# Editing a nanobody against pterin-4-alpha-carbinolamine dehydratase

Let's begin with an isoleucine that sits in a strand and offers its backbone for hydrogen bonding. It belongs to our target, pterin-4-alpha-carbinolamine dehydratase, and our binder is a nanobody.

Here is the target: MSTLNQAHCEACSAGAPQVSEAELPELLRQIPDWNIEVRDSVMQLEKVFLFKNFKFALAFTNAVGEIAEAEGHHPGLLTEWGKVTVTWWSHSIKGLHRNDFIMAARTDEVAAKAEGRK

Here is the starting binder: EVQLVESGGGLVQPGGSLRLSCAASGRTFSKYAMAWFRQAPGQEREFVAGIDGGGDLTLYADSVRGRFTNSRDNSKNTLYLQMNSLRAEDTAVYYCAAARGGIGRGLFDDDGLDYWGQGTLVTVSS

Predicted structure:
Amino acid sequence: MSTLNQAHCEACSAGAPQVSEAELPELLRQIPDWNIEVRDSVMQLEKVFLFKNFKFALAFTNAVGEIAEAEGHHPGLLTEWGKVTVTWWSHSIKGLHRNDFIMAARTDEVAAKAEGRK
Amino acid sequence: EVQLVESGGGLVQPGGSLRLSCAASGRTFSKYAMAWFRQAPGQEREFVAGIDGGGDLTLYADSVRGRFTNSRDNSKNTLYLQMNSLRAEDTAVYYCAAARGGIGRGLFDDDGLDYWGQGTLVTVSS
């Protein structure tokens, strides 16, 4: 089984199955501090990242946007002064695909290199 | 902070049913993901069931899936575990537990939950 932060996103059609309950414990262990939130009946992976100011928060936001473009899979990004909330889900299936966990792990790698974290 | 009190445990025959309740006090019950864990004598505490704050996502250990139903009533600050088709191996002290936020890694690990009840004993024997 490949490690999430080393994997690449795959195509996800509207008929693709969501990740199963059985897979969740292991997937979540690889992305500590990410939680599944349910909004409008859609499961989303979410994590809050804290920064010293808005400038660092915005720089992190852009770095996550760059990996999103590179993989062709896009998150919700809410940037506030000193805080970025990142959400991943797959619109095509209105829920969570393995790709979302892959991108969460990649987001953690971006965060580990980010300046100005609190 | 939230305080949790379980009730509804007791003695039941194999194949029988029980409904456990977990009364919560404190602020904003709906902001907590909730879980049931159980511990049999001489065993480690194990995950039984989990539920998100809104009650939209429920998860079960394989050993109980299809037999147990986890639900919550946020207007009454109460978590429920309906246990059907009980077996001897379900004998354990059952605990409810809470963590702030959604369902994450900590919901499945007994050291990842912030608040715990004192437990209620369920005994399944003929």
């Amino acid at each position: 089984m490949s490690t999430l932060n080393q994997a690449h996103c795959e195509a996800c059609s509207a008929g693709a199955p969501q990740v199963s309950e059985a897979e969740l414990p292991e997937l979540l262990r690889q992305i500590p501090d990410w939680n599944i939130e349910v909004r409008d009946s859609v499961m989303q992976l979410e994590k809050v990242f804290l920064f010293k100011n808005f400038k660092f928060a915005l720089a992190f936001t852009n770095a996550v946007g760059e990996i999103a473009e590179a993989e062709g899979h896009h998150p919700g990004l809410l940037t506030e002064w000193g805080k970025v909330t990142v959400t991943w889900w797959s619109h095509s299936i209105k829920g969570l695909h393995r790709n979302d966990f892959i991108m969460a792990a990649r987001t953690d790698e971006v965060a580990a290199k980010a300046e100005g974290r609190k | 902070e939230v305080q949790l009190v379980e009730s509804g445990g007791g003695l039941v025959q194999p194949g029988g049913s029980l409904r456990l309740s977990c009364a919560a006090s404190g602020r904003t019950f709906s902001k907590y993901a909730m879980a049931w864990f159980r511990q049999a004598p001489g065993q480690e505490r194990e995950f039984v069931a989990g539920i998100d704050g809104g009650g939209d996502l429920t998860l079960y250990a394989d050993s109980v899936r299809g037999r147990f139903t986890n639900s919550r009533d946020n207007s009454k600050n109460t978590l429920y575990l309906q246990m059907n088709s009980l077996r001897a191996e379900d004998t354990a002290v059952y605990y409810c537990a809470a963590a702030r936020g959604g369902i994450g890694r900590g919901l499945f690990d007994d050291d990842g939950l912030d608040y715990w009840g004192q437990g209620t004993l369920v005994t399944v024997s003929s």

Numbering runs sequentially along each chain, with no antibody scheme. Every structure and outcome here is a model's computed guess, presumably reasonable but never measured.

At the outset, binder I103 in CDR3 pairs backbones with that isoleucine, target I36. Binder R105 and F108 lean on a target helix, while CDR2 meets target L24, V38 and M43. Each trial edits the best design so far, which we call the parent sequence.

## 1. I103Q/D109E

So here's the deal with I103Q/D109E: it is predicted to bind far worse. Binder I103 loses its hydrophobic side chain, and D109, which salt-bridges target R29, grows longer. The model cannot place this variant reliably, so we cannot blame either edit alone.

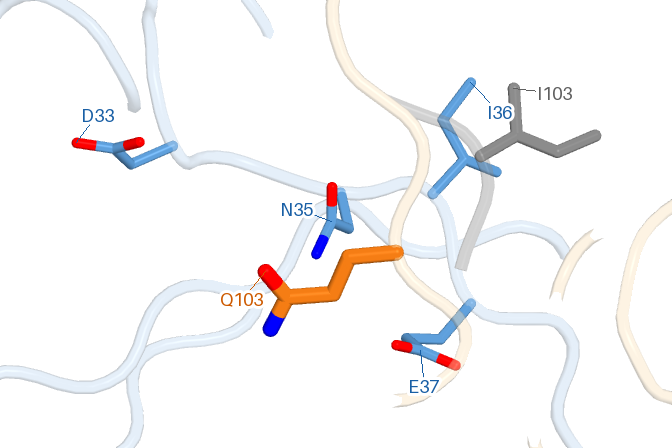
I103Q overlaid on the parent's pose near target N35, I36 and E37, with the old side chain gray, the new one orange and the target blue. Each close-up shows one of several predicted models, with close polar atoms joined by dashes; only those that persist from model to model count as bonds in the text.

## 2. G104N/G106K

With G104N/G106K, the modelled interaction gains strength over the parent sequence. In CDR3, G104 only grazes the target, whereas N104 packs against target N35 and hydrogen-bonds to it, as an amide readily can. Binder position 106 makes no lasting contact either way, so N104 is the likelier contributor, though it is not tested alone. We carry both forward.

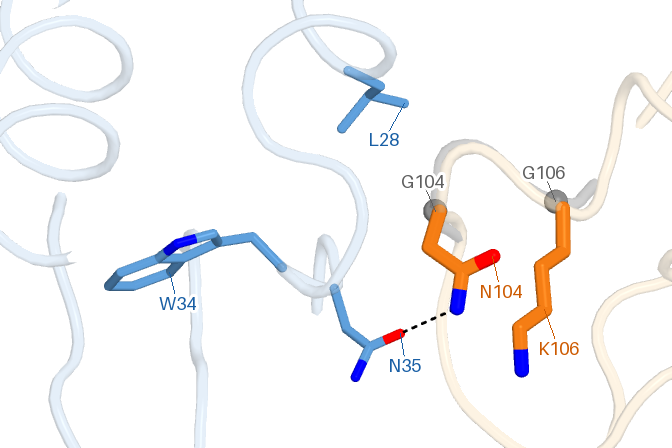
G104N/G106K with target L28, W34 and N35.

## 3. G102R/F108M

Carrying G102R/F108M, the binder is expected to attach less firmly. Where glycine only brushes the strand, R102 lies against target N35 and salt-bridges E37. Binder M108 keeps the ring's contacts with target P25 and L28 and adds R29. These contacts don't explain the decline, and the parent sequence stays.

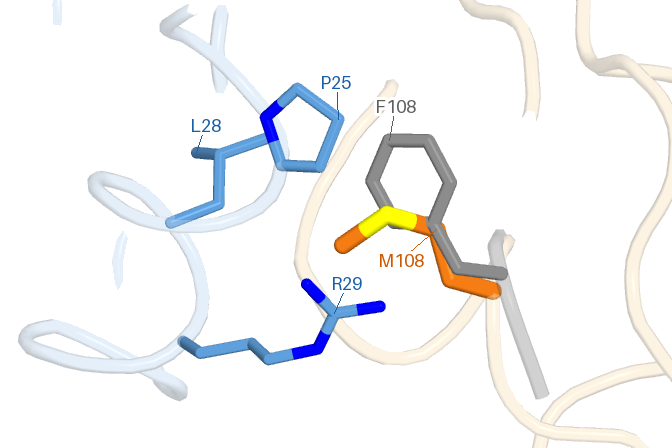
F108M beside target P25, L28 and R29.

## 4. D52E/D56E/L59N

Per the model, D52E/D56E/L59N probably impairs recognition severely. Two CDR2 acids near target V38 lengthen, and binder L59, which rests on target L24, turns polar. No dependable pose emerges. Losing leucine-to-leucine packing is one plausible cause.

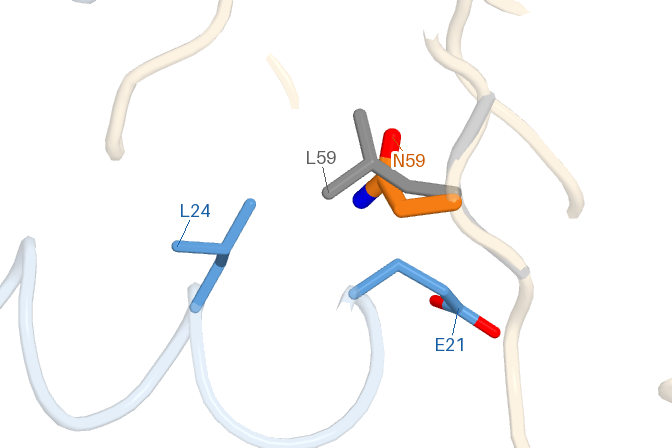
L59N overlaid on the parent's pose near target E21 and L24.

## 5. R105Y/F108K

Predicted affinity after R105Y/F108K stands far below that of the parent sequence. Binder Y105 keeps arginine's contacts with target L28, R29 and P32. But where F108 covers target P25 and L28, lysine hardly reaches P25, suggesting that a charge suits this hydrophobic patch poorly.

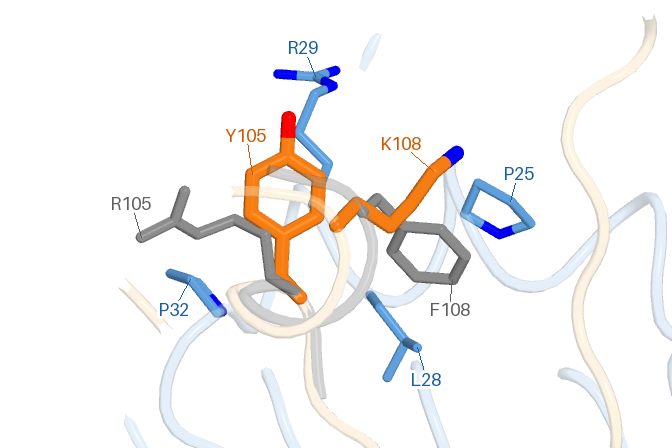
R105Y/F108K with target P25, L28, R29 and P32.

## 6. D52W/R105Y

All told, D52W/R105Y is computed to bind much more weakly. Binder W52 packs against target V38, which aspartate only skims, while Y105 gives up target R29. Elsewhere, binder D56 leaves V38, and binder Y60 loses a backbone hydrogen bond to target E21. Perhaps the bulky indole displaces its neighbors.

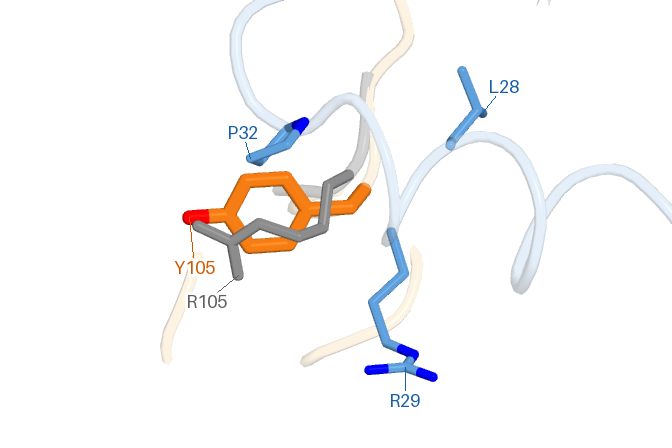
R105Y beside target L28, R29 and P32.

## 7. D52F/L59M

Here's the deal with D52F/L59M: predicted binding is far worse. A ring replaces the small acid near target V38, and flexible methionine replaces the leucine on target L24. The model finds no convincing placement, so hydrophobic character alone seems insufficient here.

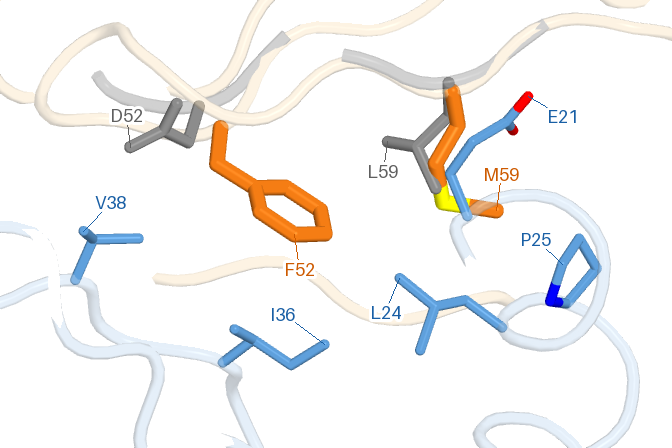
D52F/L59M overlaid on the parent's pose near target L24, I36 and V38.

## 8. D52E/R105I

With D52E/R105I, the modelled interaction loses strength against the parent sequence. Binder E52 now reaches target V38, and I105 adds target P25 to arginine's contacts. Meanwhile, binder F108 comes off target L28, so the branched isoleucine may compete for room on the helix.

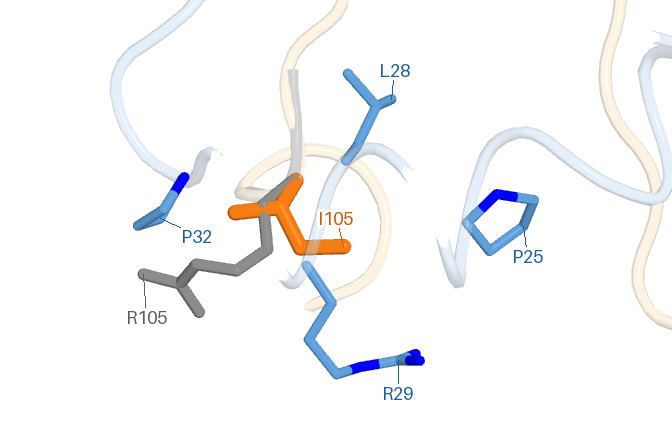
R105I with target P25, L28, R29 and P32.

## 9. D56Y/T58Q/I103T

Carrying D56Y/T58Q/I103T, the binder is expected to attach far less firmly. Beforehand, binder D56 rests on target V38, T58 grazes target E21, and I103 pairs with the strand. Afterwards the pose is uncertain. Threonine keeps isoleucine's branching but is smaller and more polar, which may matter, as may either CDR2 edit.

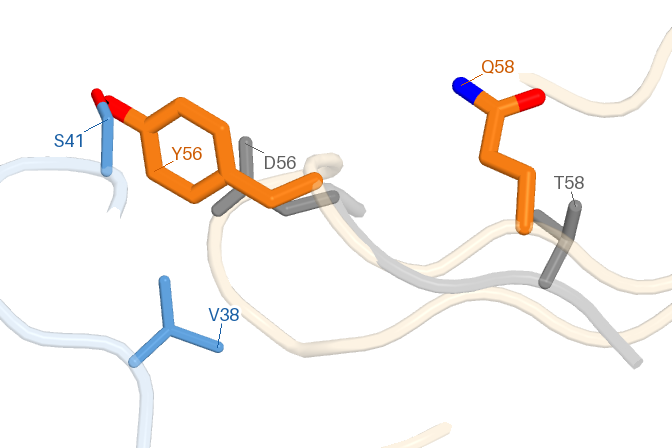
D56Y/T58Q with target V38 and S41.

## 10. L59K/I103R

Per the model, L59K/I103R probably impairs recognition badly. Both edits put positive charges where hydrophobic binder residues meet target L24 and I36. Burying charge is costly, a reasonable explanation, although we have no trustworthy pose to check it against.

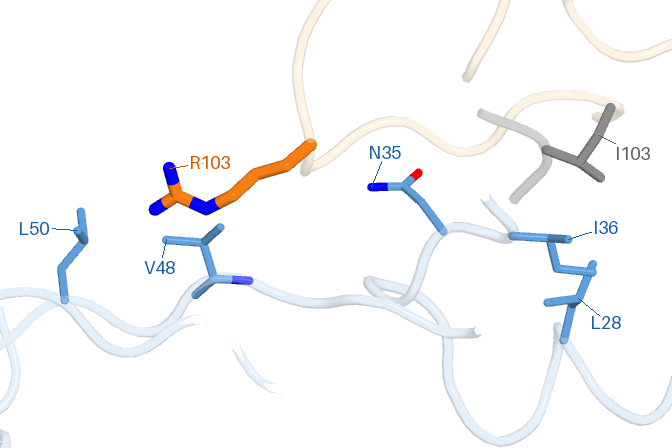
I103R overlaid on the parent's pose near target L28, N35 and I36.

## 11. G102R/R105G/F108M

Predicted affinity after G102R/R105G/F108M stands above that of the parent sequence. Binder R102 again salt-bridges target E37, and M108 touches target P25 and R29. G105 trades arginine's packing for a backbone hydrogen bond with target P32, and binder K106 now meets P32 and salt-bridges target D33. In exchange, binder D56 leaves target V38, and binder Y60 and R65 lose their hydrogen bond and salt bridge, respectively, to target E21.

Notice that only R105G separates this from trial 3, so it earns the credit in this background. Glycine presumably lets the loop settle closer. We carry all three forward.

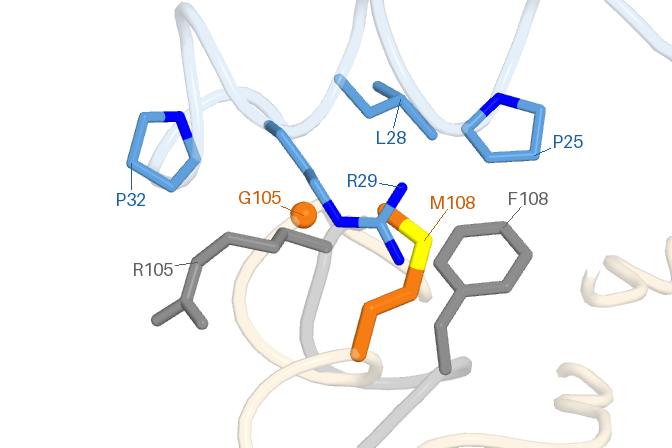
R105G/F108M with target P25, L28, R29 and P32.

## 12. D56N/A99K

All told, D56N/A99K is computed to bind more strongly. Neither position, 56 in CDR2 or 99 in CDR3, holds a target contact before or after, but binder I103 now packs against target I36. The effect may be indirect, through loop shape. Both edits join the parent sequence.

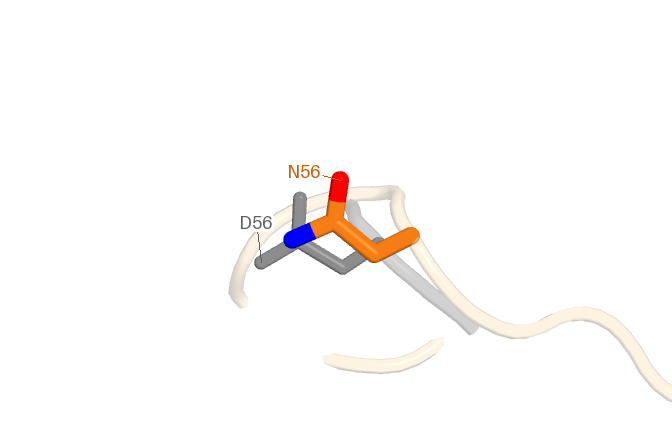
D56N, with no target residue close enough to draw.

## 13. I103S/K106I

So here's the deal with I103S/K106I: it is predicted to bind far worse, with no reliable pose. Serine lacks the bulk that binder I103 sets against target I36, and isoleucine cannot replace K106's salt bridge to target D33. Either loss could be responsible.

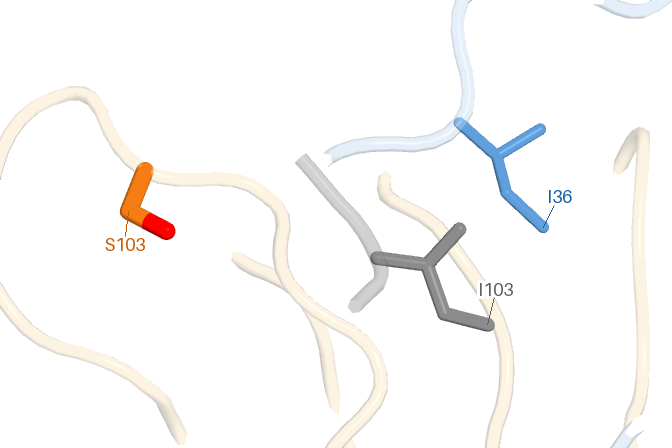
I103S overlaid on the parent's pose beside target I36.

## 14. T28A/K31T/G54K

With T28A/K31T/G54K, the modelled interaction keeps roughly the strength of the parent sequence. These CDR1 and CDR2 positions make no sustained target contact in either form, which likely explains the indifference. The edits are not kept.

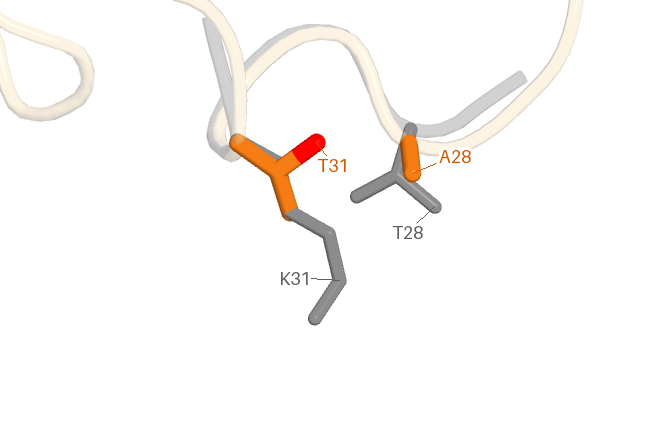
T28A/K31T, with no target residue close enough to draw.

## 15. L59N/R102K

Carrying L59N/R102K, the binder is expected to attach much less firmly, and its placement becomes uncertain. Binder L59 covers target L24 and L28, a poor setting for asparagine. Lysine keeps R102's charge but may not reproduce its fit against target N35 and E37. L59N also appears in trial 4, making it a suspect, though it is never isolated.

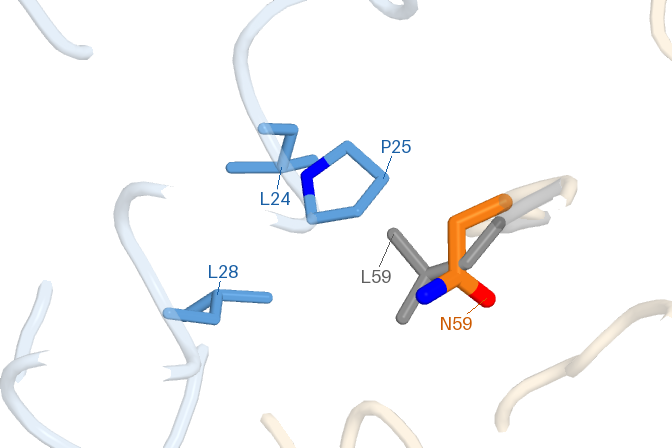
L59N overlaid on the parent's pose near target L24, P25 and L28.

## 16. T28A/A33V

Per the model, T28A/A33V probably leaves recognition intact. Neither CDR1 position engages the target before or after. Binder K106 loses a backbone hydrogen bond to target P32, at little apparent cost. The parent sequence stays.

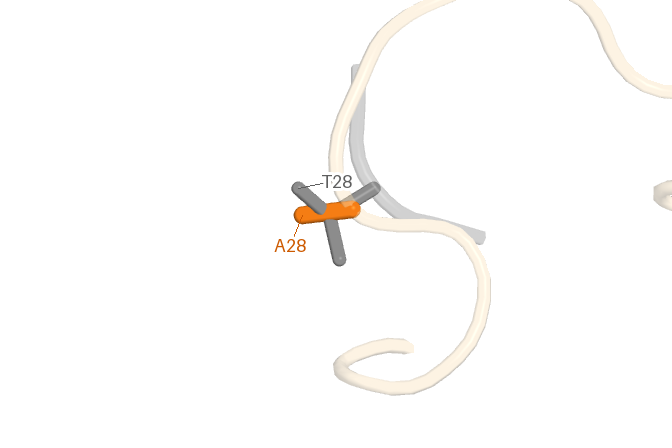
T28A, with no target residue close enough to draw.

## What this target wants

Our best design overall is: EVQLVESGGGLVQPGGSLRLSCAASGRTFSKYAMAWFRQAPGQEREFVAGIDGGGNLTLYADSVRGRFTNSRDNSKNTLYLQMNSLRAEDTAVYYCAAKRGRINGKLMDDDGLDYWGQGTLVTVSS

It carries D56N/A99K/G102R/G104N/R105G/G106K/F108M and is predicted to bind far better than the start, with a confidently modelled interface.

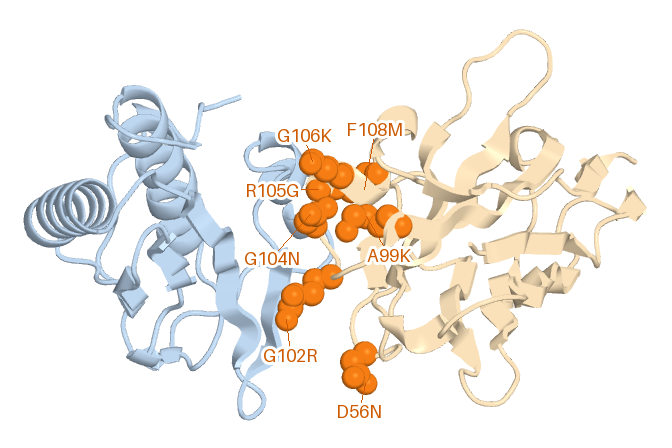
The final complex, with the target pale blue, the binder pale orange and side chains that differ from the start as orange spheres.

The predictions favor a CDR3 that follows the target from P32 to E37. That means arginine at binder position 102 for target E37, isoleucine at 103 for I36, asparagine at 104 for N35, glycine at 105 for P32, and lysine at 106 for D33. On the target helix, they favor hydrophobic cover, with leucine at binder position 59 and methionine or phenylalanine at 108. They also favor keeping binder N56 and K99 together, while the CDR1 edits tried make little difference.

They disfavor designs with polar or charged residues at binder positions 59 and 103, lysine at 108, larger residues at 52, or tyrosine or isoleucine at 105. Each of those changes comes bundled with others, so treat the individual warnings as inferences.